# Shaping a minibinder against a DUF6974 protein

The binder covered a mostly helical surface of a DUF6974 domain-containing protein from Pseudomonadota, where phenylalanines and small nonpolar residues lay among lysines and polar side chains.

Target sequence: MSDIFTSVVLVTFPSEVQYDNWLTKFKTFYNKKAIEFLSENGQISQRASRVWGDDVIRITIIWTYRDYDAYERCQKFHSQWGKVGGKYIAKASGYRGYEVWSDLDVISQG

Starting binder sequence: MSERAERLIRKLDADTLEDLILMFEAEEMMAGKRPDREVVAEGARDMAESAEDPDAIELLRELAERPSTPEEVLRALREAYERHLQ

A model of the two together, with the target as the first chain:
């Protein structure tokens, strides 16, 4: 039984320049100190990937958290990033849910 | 807060002020409920590594060496930002 909570956000940008500016600030905001703070609050991972093979300039950001309470604790910090980064984006769409399966469940059975 | 930091804050445009406000709010969030001049100094050093506006870089370096509390820094930044809205 997993309490792991996942959040996925797709961010669309109006231009490469806006994407470049956003990414530069994203890396500054999410520095080592920030990642340690988030980890202390129950964030397990955060990864951002540029969408491949698409005419639209887009990234996918995936977060995982120990549980829903960890997600809520970290949201205040991520919300602050949203205020900084929001001026560079065209659109963002978010999807969230509890993990229903992990390959780690199979591995740990061994 | 140093006179030099205050002069530099007055030179910043509204977009830069807004970004700095949001970044120092994040630093305060990470520091918890006991704002500390060292929190400002560390945050300012980190921000200076990626800042592009020369006046912002100079301000951040000044705050790194002669920090004020997060509350004092945010008050000054917000006052300057409000002036632009008029």
């Amino acid at each position: 039984m997993s309490d792991i909570f996942t959040s996925v956000v797709l961010v669309t940008f109006p231009s490469e320049v806006q994407y470049d500016n956003w990414l530069t600030k994203f890396k500054t905001f999410y520095n080592k100190k920030a990642i340690e703070f988030l980890s202390e609050n129950g964030q397990i991972s955060q990864r951002a990937s540029r969408v491949w093979g698409d005419d639209v300039i887009r990234i996918t950001i995936i977060w995982t958290y120990r549980d829903y309470d960890a997600y809520e604790r970290c949201q205040k910090f991520h919300s602050q990033w949203g205020k900084v980064g929001g001026k560079y984006i065209a659109k963002a769409s978010g999807y969230r849910g509890y993990e229903v399966w992990s390959d780690l469940d199979v591995i740990s059975q061994g | 807060m140093s006179e030099r930091a205050e002069r530099l804050i007055r030179k910043l445009d509204a977009d830069t002020l807004e970004d700095l406000i949001l970044m120092f709010e994040a630093e305060e969030m990470m520091a918890g409920k006991r704002p500390d001049r060292e929190v400002v100094a560390e945050g300012a050093r980190d921000m200076a590594e990626s800042a592009e506006d020369p006046d912002a870089i100079e301000l951040l370096r000044e705050l790194a060496e002669r920090p004020s509390t997060p509350e004092e820094v945010l008050r000054a930044l917000r006052e300057a930002y409000e002036r632009h809205l008029q």

The 86-residue minibinder set its second helix against target F29, F37, F77 and V84, while acidic side chains from its second and third helices met target K25, K33 and K87. All structures and outcomes described here were model predictions, not experimental results. Each trial edited the best design so far, called the current lead, and was compared with it.

## Trial 1: L22I/M29A/E42Y

In binder helix 2, L22 touched target K83 and V84 and made a backbone hydrogen bond to Q80, while M29 lay against target K76, F77 and Q80. In helix 3, E42 paired with target K33.

The prediction was that L22I/M29A/E42Y greatly weakened binding. No reliable bound arrangement emerged. Lost nonpolar surface and a lost charge were plausible causes, but the edits could not be judged separately.

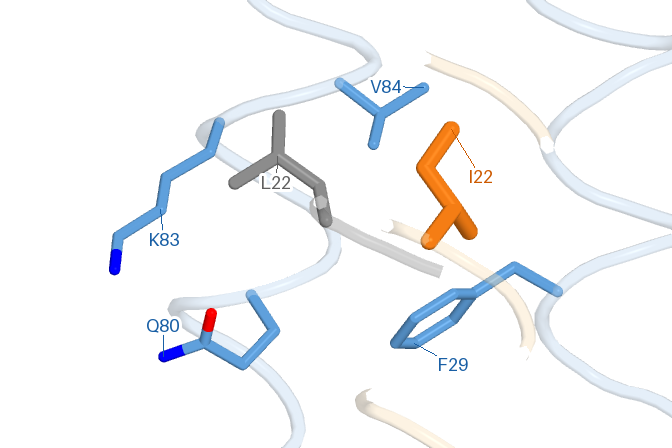
Binder edit L22I, with the old side chain gray, the new one orange, and target F29, Q80, K83 and V84 blue. Each close-up shows one of several predicted models, with close polar atoms joined by dashes; only those that persist from model to model count as bonds in the text.

## Trial 2: E18D/E25K/M30Q

Along binder helix 2, E18 formed a salt bridge with target K87, E25 hydrogen-bonded to target Q80, and M30 nestled among target K33, A34, F37 and F77.

According to the prediction, these edits made the binder much worse at holding the target. The binder could not be placed with confidence. A polar amide among aromatic rings, or added positive charge near lysines, may have contributed.

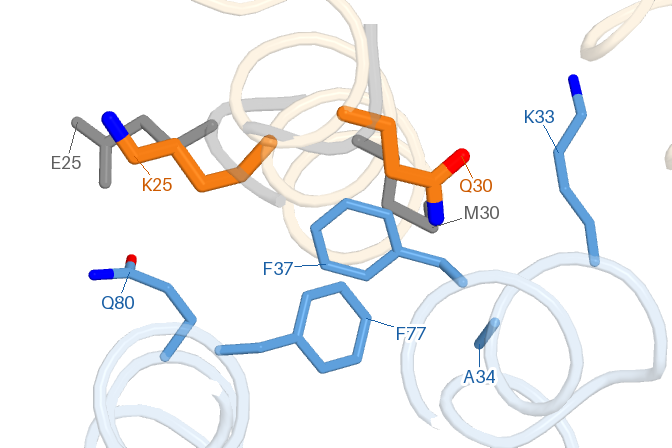
Binder edits M30Q and E25K with target K33, A34, F37, F77 and Q80.

## Trial 3: E28I

Binder E28 belonged to helix 2 but had no lasting contact with the target.

Under the E28I variant, interaction was predicted to be favoured, and this design became the current lead. Isoleucine made no lasting contact either, so the interface did not explain the gain. An effect on the binder's own packing was possible.

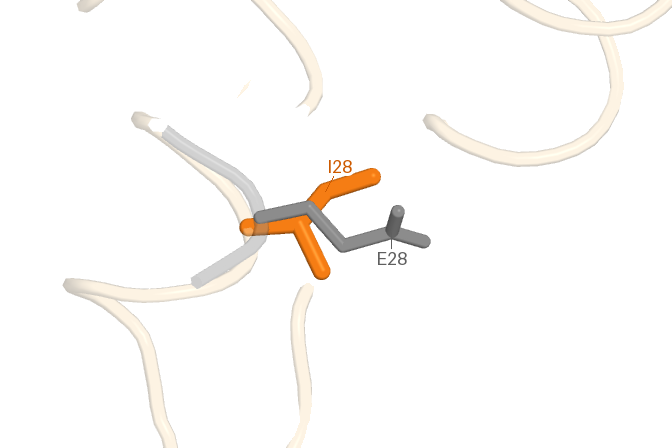
Binder edit E28I, with no target residue close enough to draw.

## Trial 4: E49K

Binder E49, in helix 3, had no regular partner on the target.

With E49K, predicted affinity roughly matched that of the current lead, and the edit was not kept. Lysine also found no partner. Binder M23 gained contact with target V84, and binder A26 with target Q80, without evident benefit.

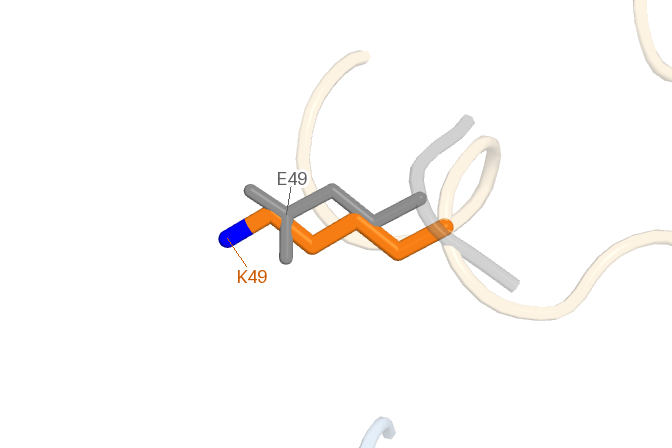
Binder edit E49K, with no target residue in drawing range.

## Trial 5: L17V

Binder L17, in helix 2, did not consistently touch the target.

The binder with L17V was expected to bind about as avidly as the current lead, which stayed in place. The smaller valine also remained out of contact, probably explaining the indifference.

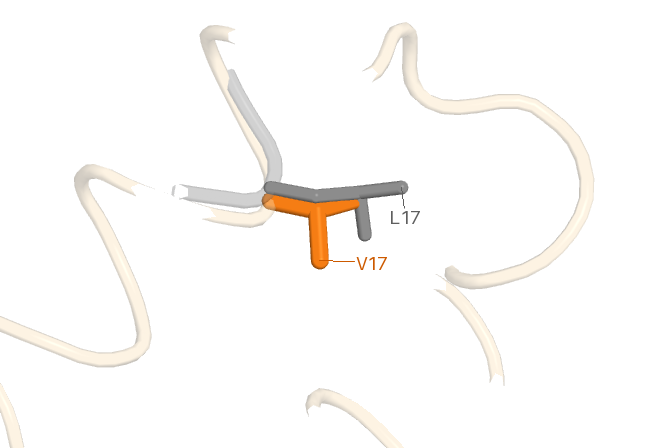
Binder edit L17V, with the target too distant to appear.

## Trial 6: L22H/M29I/G43A

Binder L22 contacted target Q80, K83 and V84, and binder M29 rested on target K76 and F77. G43, in binder helix 3, grazed target K33.

The prediction was that these edits left binding essentially unchanged, and they were not adopted. H22 hydrogen-bonded to target Q80 and touched K83 but not V84. I29 added target F37 and Q80, while A43 had no steady partner. Binder E25 traded its hydrogen bond to target Q80 for packing, and binder E42 lost target K33. Gains and losses may have cancelled.

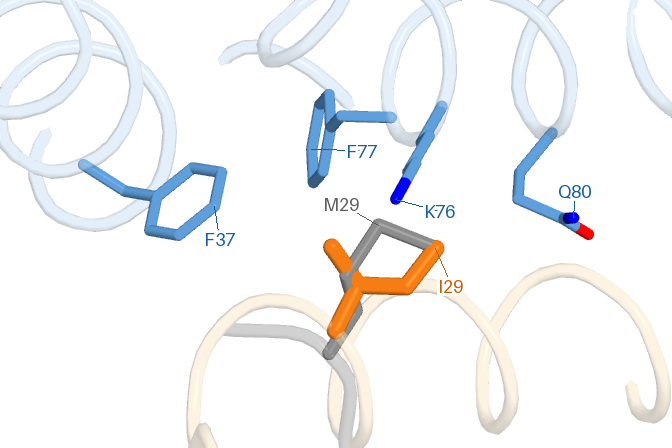
Binder edit M29I with target F37, K76, F77 and Q80.

## Trial 7: L22Y/M30L/D46S

Binder L22 met target Q80, K83 and V84, and binder M30 met target K33, A34, F37 and F77. D46, in binder helix 3, hydrogen-bonded to target N31 and formed a salt bridge with K33.

According to the prediction, the combination made the binder worse at holding the target. Y22 and L30 kept their predecessors' partners, but S46 only brushed target T28 and N31. Losing the aspartate's interactions was a likely cause, although that edit was not isolated.

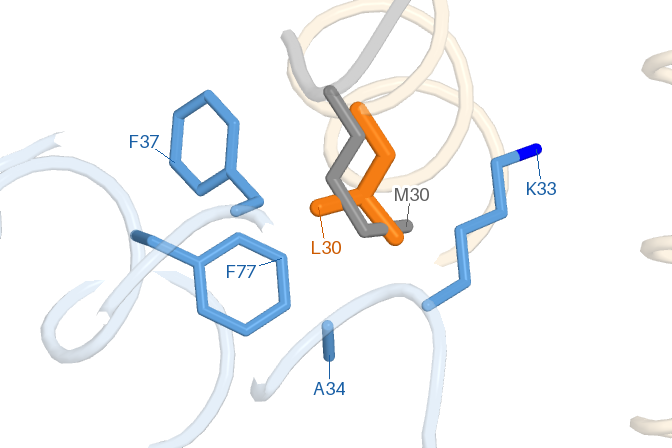
Binder edit M30L with target K33, A34, F37 and F77.

## Trial 8: R61E

Binder R61 lay in helix 4, without persistent target contact.

Under the R61E variant, modelled interaction was largely unaffected, and the current lead stood. Glutamate was equally uninvolved, suggesting that charge mattered little here.

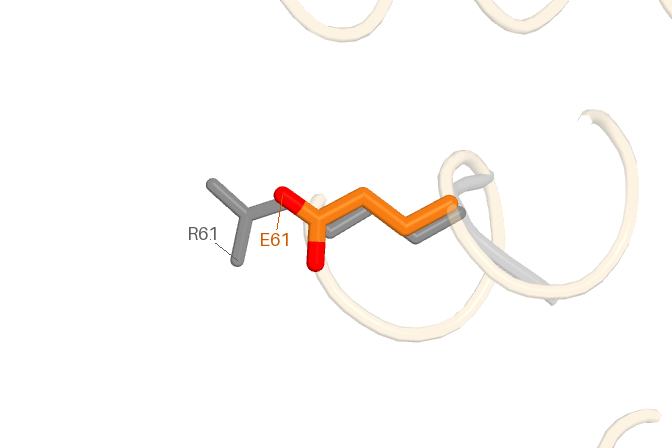
Binder edit R61E, with no target residue near enough to show.

## Trial 9: E27K

Binder E27, in helix 2, formed a salt bridge with target K33.

With E27K, predicted affinity fell far below that of the current lead. The new lysine only skimmed target N31. Binder M30 lost contact with target K33, and binder L22 lost its backbone hydrogen bond. Replacing an attractive pair with like charges probably did the damage, despite a salt bridge gained between binder E18 and target K87.

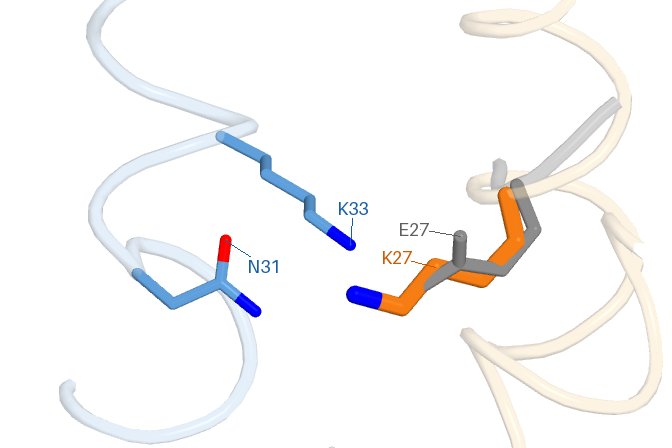
Binder edit E27K with target N31 and K33.

## Trial 10: A26I/E27D/M29H

In binder helix 2, A26 sat against target F29 and F77, E27 paired with target K33, and M29 touched target K76 and F77.

The binder with these edits was expected to bind far less avidly than the current lead. No dependable complex was obtained. Isoleucine may have crowded the aromatic rings, or aspartate fallen short of the lysine, but neither effect was isolated.

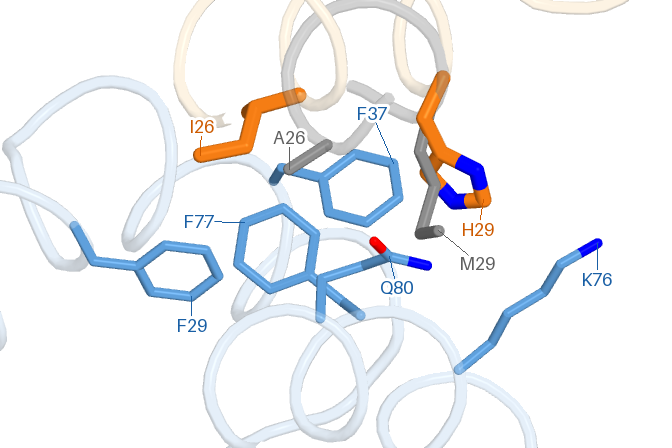
Binder edits A26I and M29H with target F29, F37, K76, F77 and Q80.

## Trial 11: M23F

Binder M23, in helix 2, made only glancing contact with target V84.

The prediction was that M23F weakened binding. Yet phenylalanine reached target T28, F29 and V84, and binder E18 gained a salt bridge with target K87. These added contacts did not explain the decline; perhaps the rigid ring fitted less comfortably than flexible methionine.

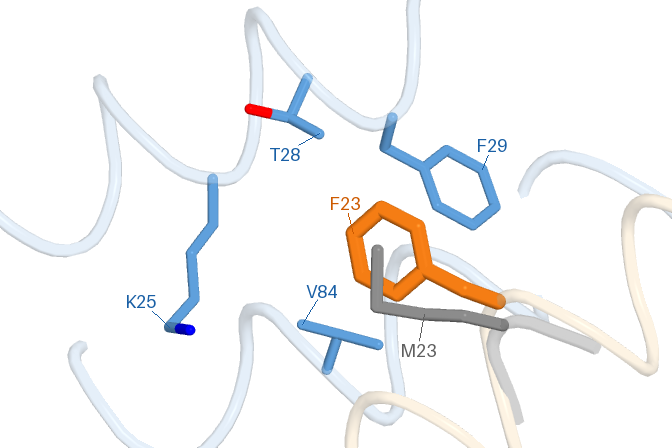
Binder edit M23F with target K25, T28, F29 and V84.

## Trial 12: L22V/A26Y/G43D

Binder L22 engaged target Q80, K83 and V84, binder A26 faced target F29 and F77, and binder G43 lightly touched target K33.

According to the prediction, these edits made the binder much worse at holding the target. Its placement became uncertain. As in trial 10, a bulky residue replaced A26, which suggested crowding without proving it.

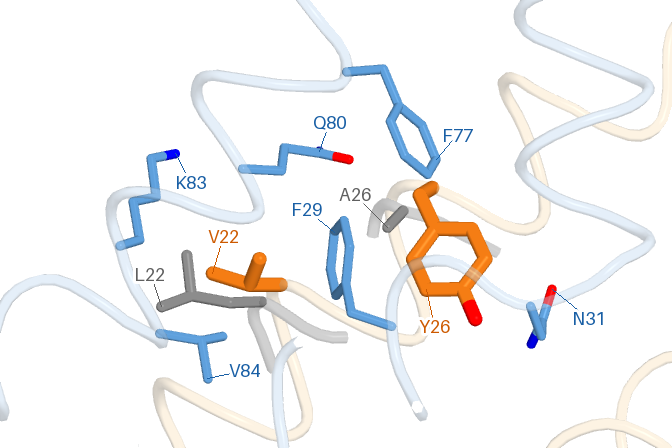
Binder edits L22V and A26Y with target F29, N31, F77, Q80, K83 and V84.

## Trial 13: L17V/E49K/D55N

Binder L17, E49 and D55, in helices 2, 3 and 4 respectively, all lacked stable target contacts.

Under this variant, interaction was predicted to be favoured, and all three edits joined E28I in the current lead. The new residues also lacked such contacts, leaving the gain unexplained. Since L17V and E49K had each been neutral alone, either D55N or the combination may have been responsible.

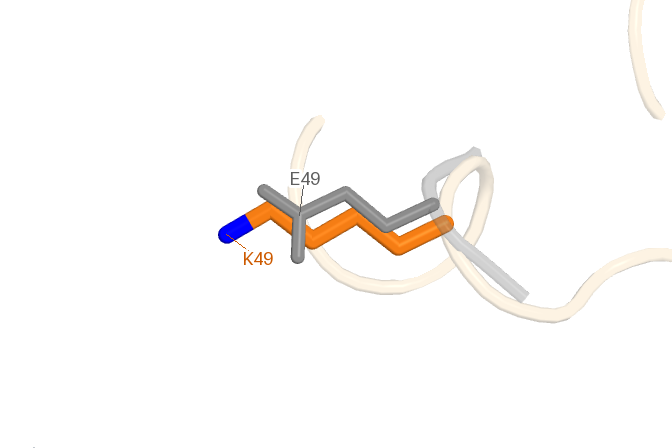
Binder edit E49K, with no target residue close enough to include.

## Trial 14: E79R

Binder E79, in helix 5, had no sustained contact with the target.

With E79R, computed affinity about matched that of the current lead, and the edit was dropped. Arginine likewise found no partner, so the position was probably too remote to matter.

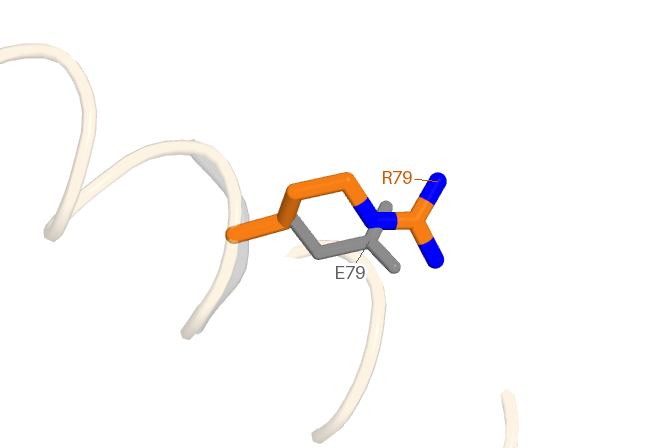
Binder edit E79R, with the target beyond drawing range.

## Trial 15: M47I

Binder M47, in helix 3, just grazed target T28.

The binder with M47I was expected to bind more avidly than the current lead, and replaced it. Isoleucine touched target T28 just as lightly, and binder E42 lost its packing against target K33. The contacts did not account for the gain, though a less flexible side chain might have steadied the binder locally.

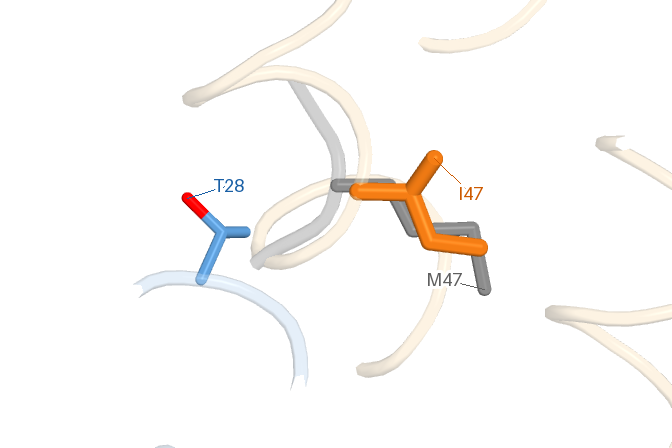
Binder edit M47I with target T28.

## Trial 16: M30S

Binder M30 filled the space among target K33, A34, F37 and F77.

The prediction was that M30S sharply weakened binding. Serine kept target K33 and F37 but lost A34 and F77, and binder E42 lost its salt bridge. A short polar side chain probably left this nonpolar patch poorly covered, a cost that new hydrogen bonds from binder E27 and S50 did not offset.

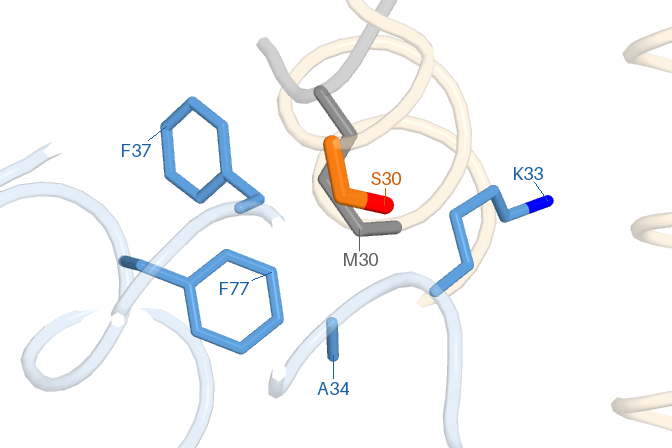
Binder edit M30S with target K33, A34, F37 and F77.

## Trial 17: D15L/D19E/E27K

In binder helix 2, D15 and D19 leaned on target K87, with D19 also forming a salt bridge to it. Binder E27 paired with target K33.

According to the prediction, these edits made the binder far worse at holding the target. L15 lost contact, whereas E19 touched target V84 and paired with K25 and K87. K27 merely brushed target N31, and binder E18 and D46 lost their salt bridges. Given trial 9, E27K alone could have explained the decline.

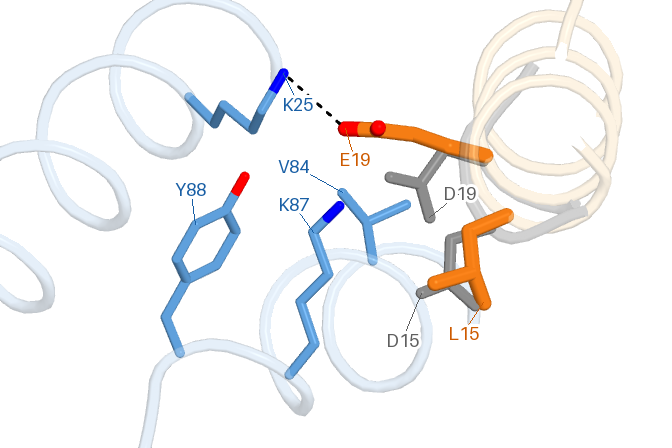
Binder edits D19E and D15L with target K25, V84, K87 and Y88.

## Trial 18: E27D

Binder E27 held its salt bridge with target K33; E27D kept the charge but removed one methylene group.

Under this variant, modelled interaction was strongly disfavoured. Aspartate scarcely reached target K33 and formed no salt bridge, while binder D15 and D19 lost their packing against target K87. Together with E27K, this suggested that the position needed both negative charge and reach.

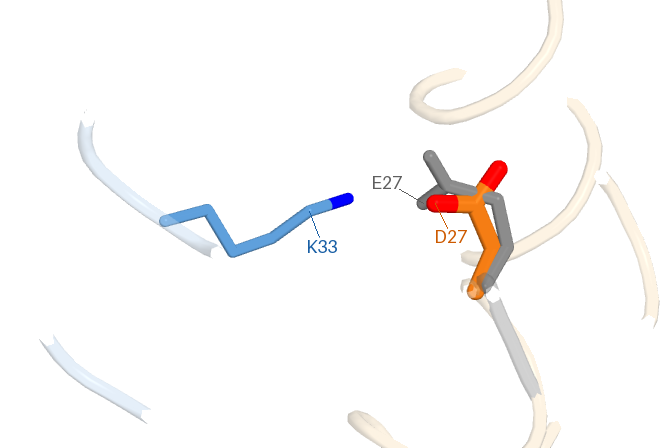
Binder edit E27D with target K33.

## The final design

The best design came from trial 15 and carried L17V/E28I/M47I/E49K/D55N. It was predicted to bind far better than the start, with a confidently modelled interface.

Final binder sequence: MSERAERLIRKLDADTVEDLILMFEAEIMMAGKRPDREVVAEGARDIAKSAEDPNAIELLRELAERPSTPEEVLRALREAYERHLQ

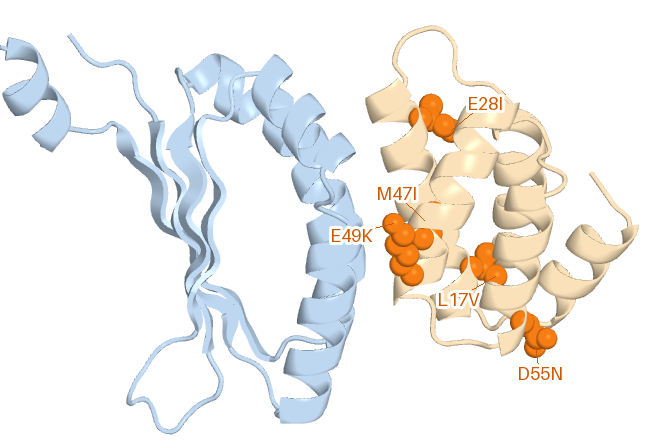
The final complex, with the target pale blue, the binder pale orange and side chains that differ from the start as orange spheres.

## What this target wants from a binder

The predictions favoured a nonpolar face on binder helix 2. Position 30 appeared to need a long hydrophobic side chain against target A34, F37 and F77, supported by binder M29 alongside and by binder L22 on target K83 and V84. Methionine was preferred to phenylalanine at binder position 23. Small alanine seemed to suit position 26, although larger residues were tried there only in combination.

Around this face, the predictions favoured acidic side chains facing lysines. The clearest case was binder E27, long enough to pair with target K33. Binder E42 and D46 shared that lysine, while binder D15, E18 and D19 gathered around target K87.

The changes to avoid were shortening or reversing the charge of binder E27, putting a small polar residue at position 30, and probably adding bulk at 26 or removing the acid at 46. Every retained edit lay at a position with little or no target contact, so the predictions favoured preserving the central contacts while varying the residues around them.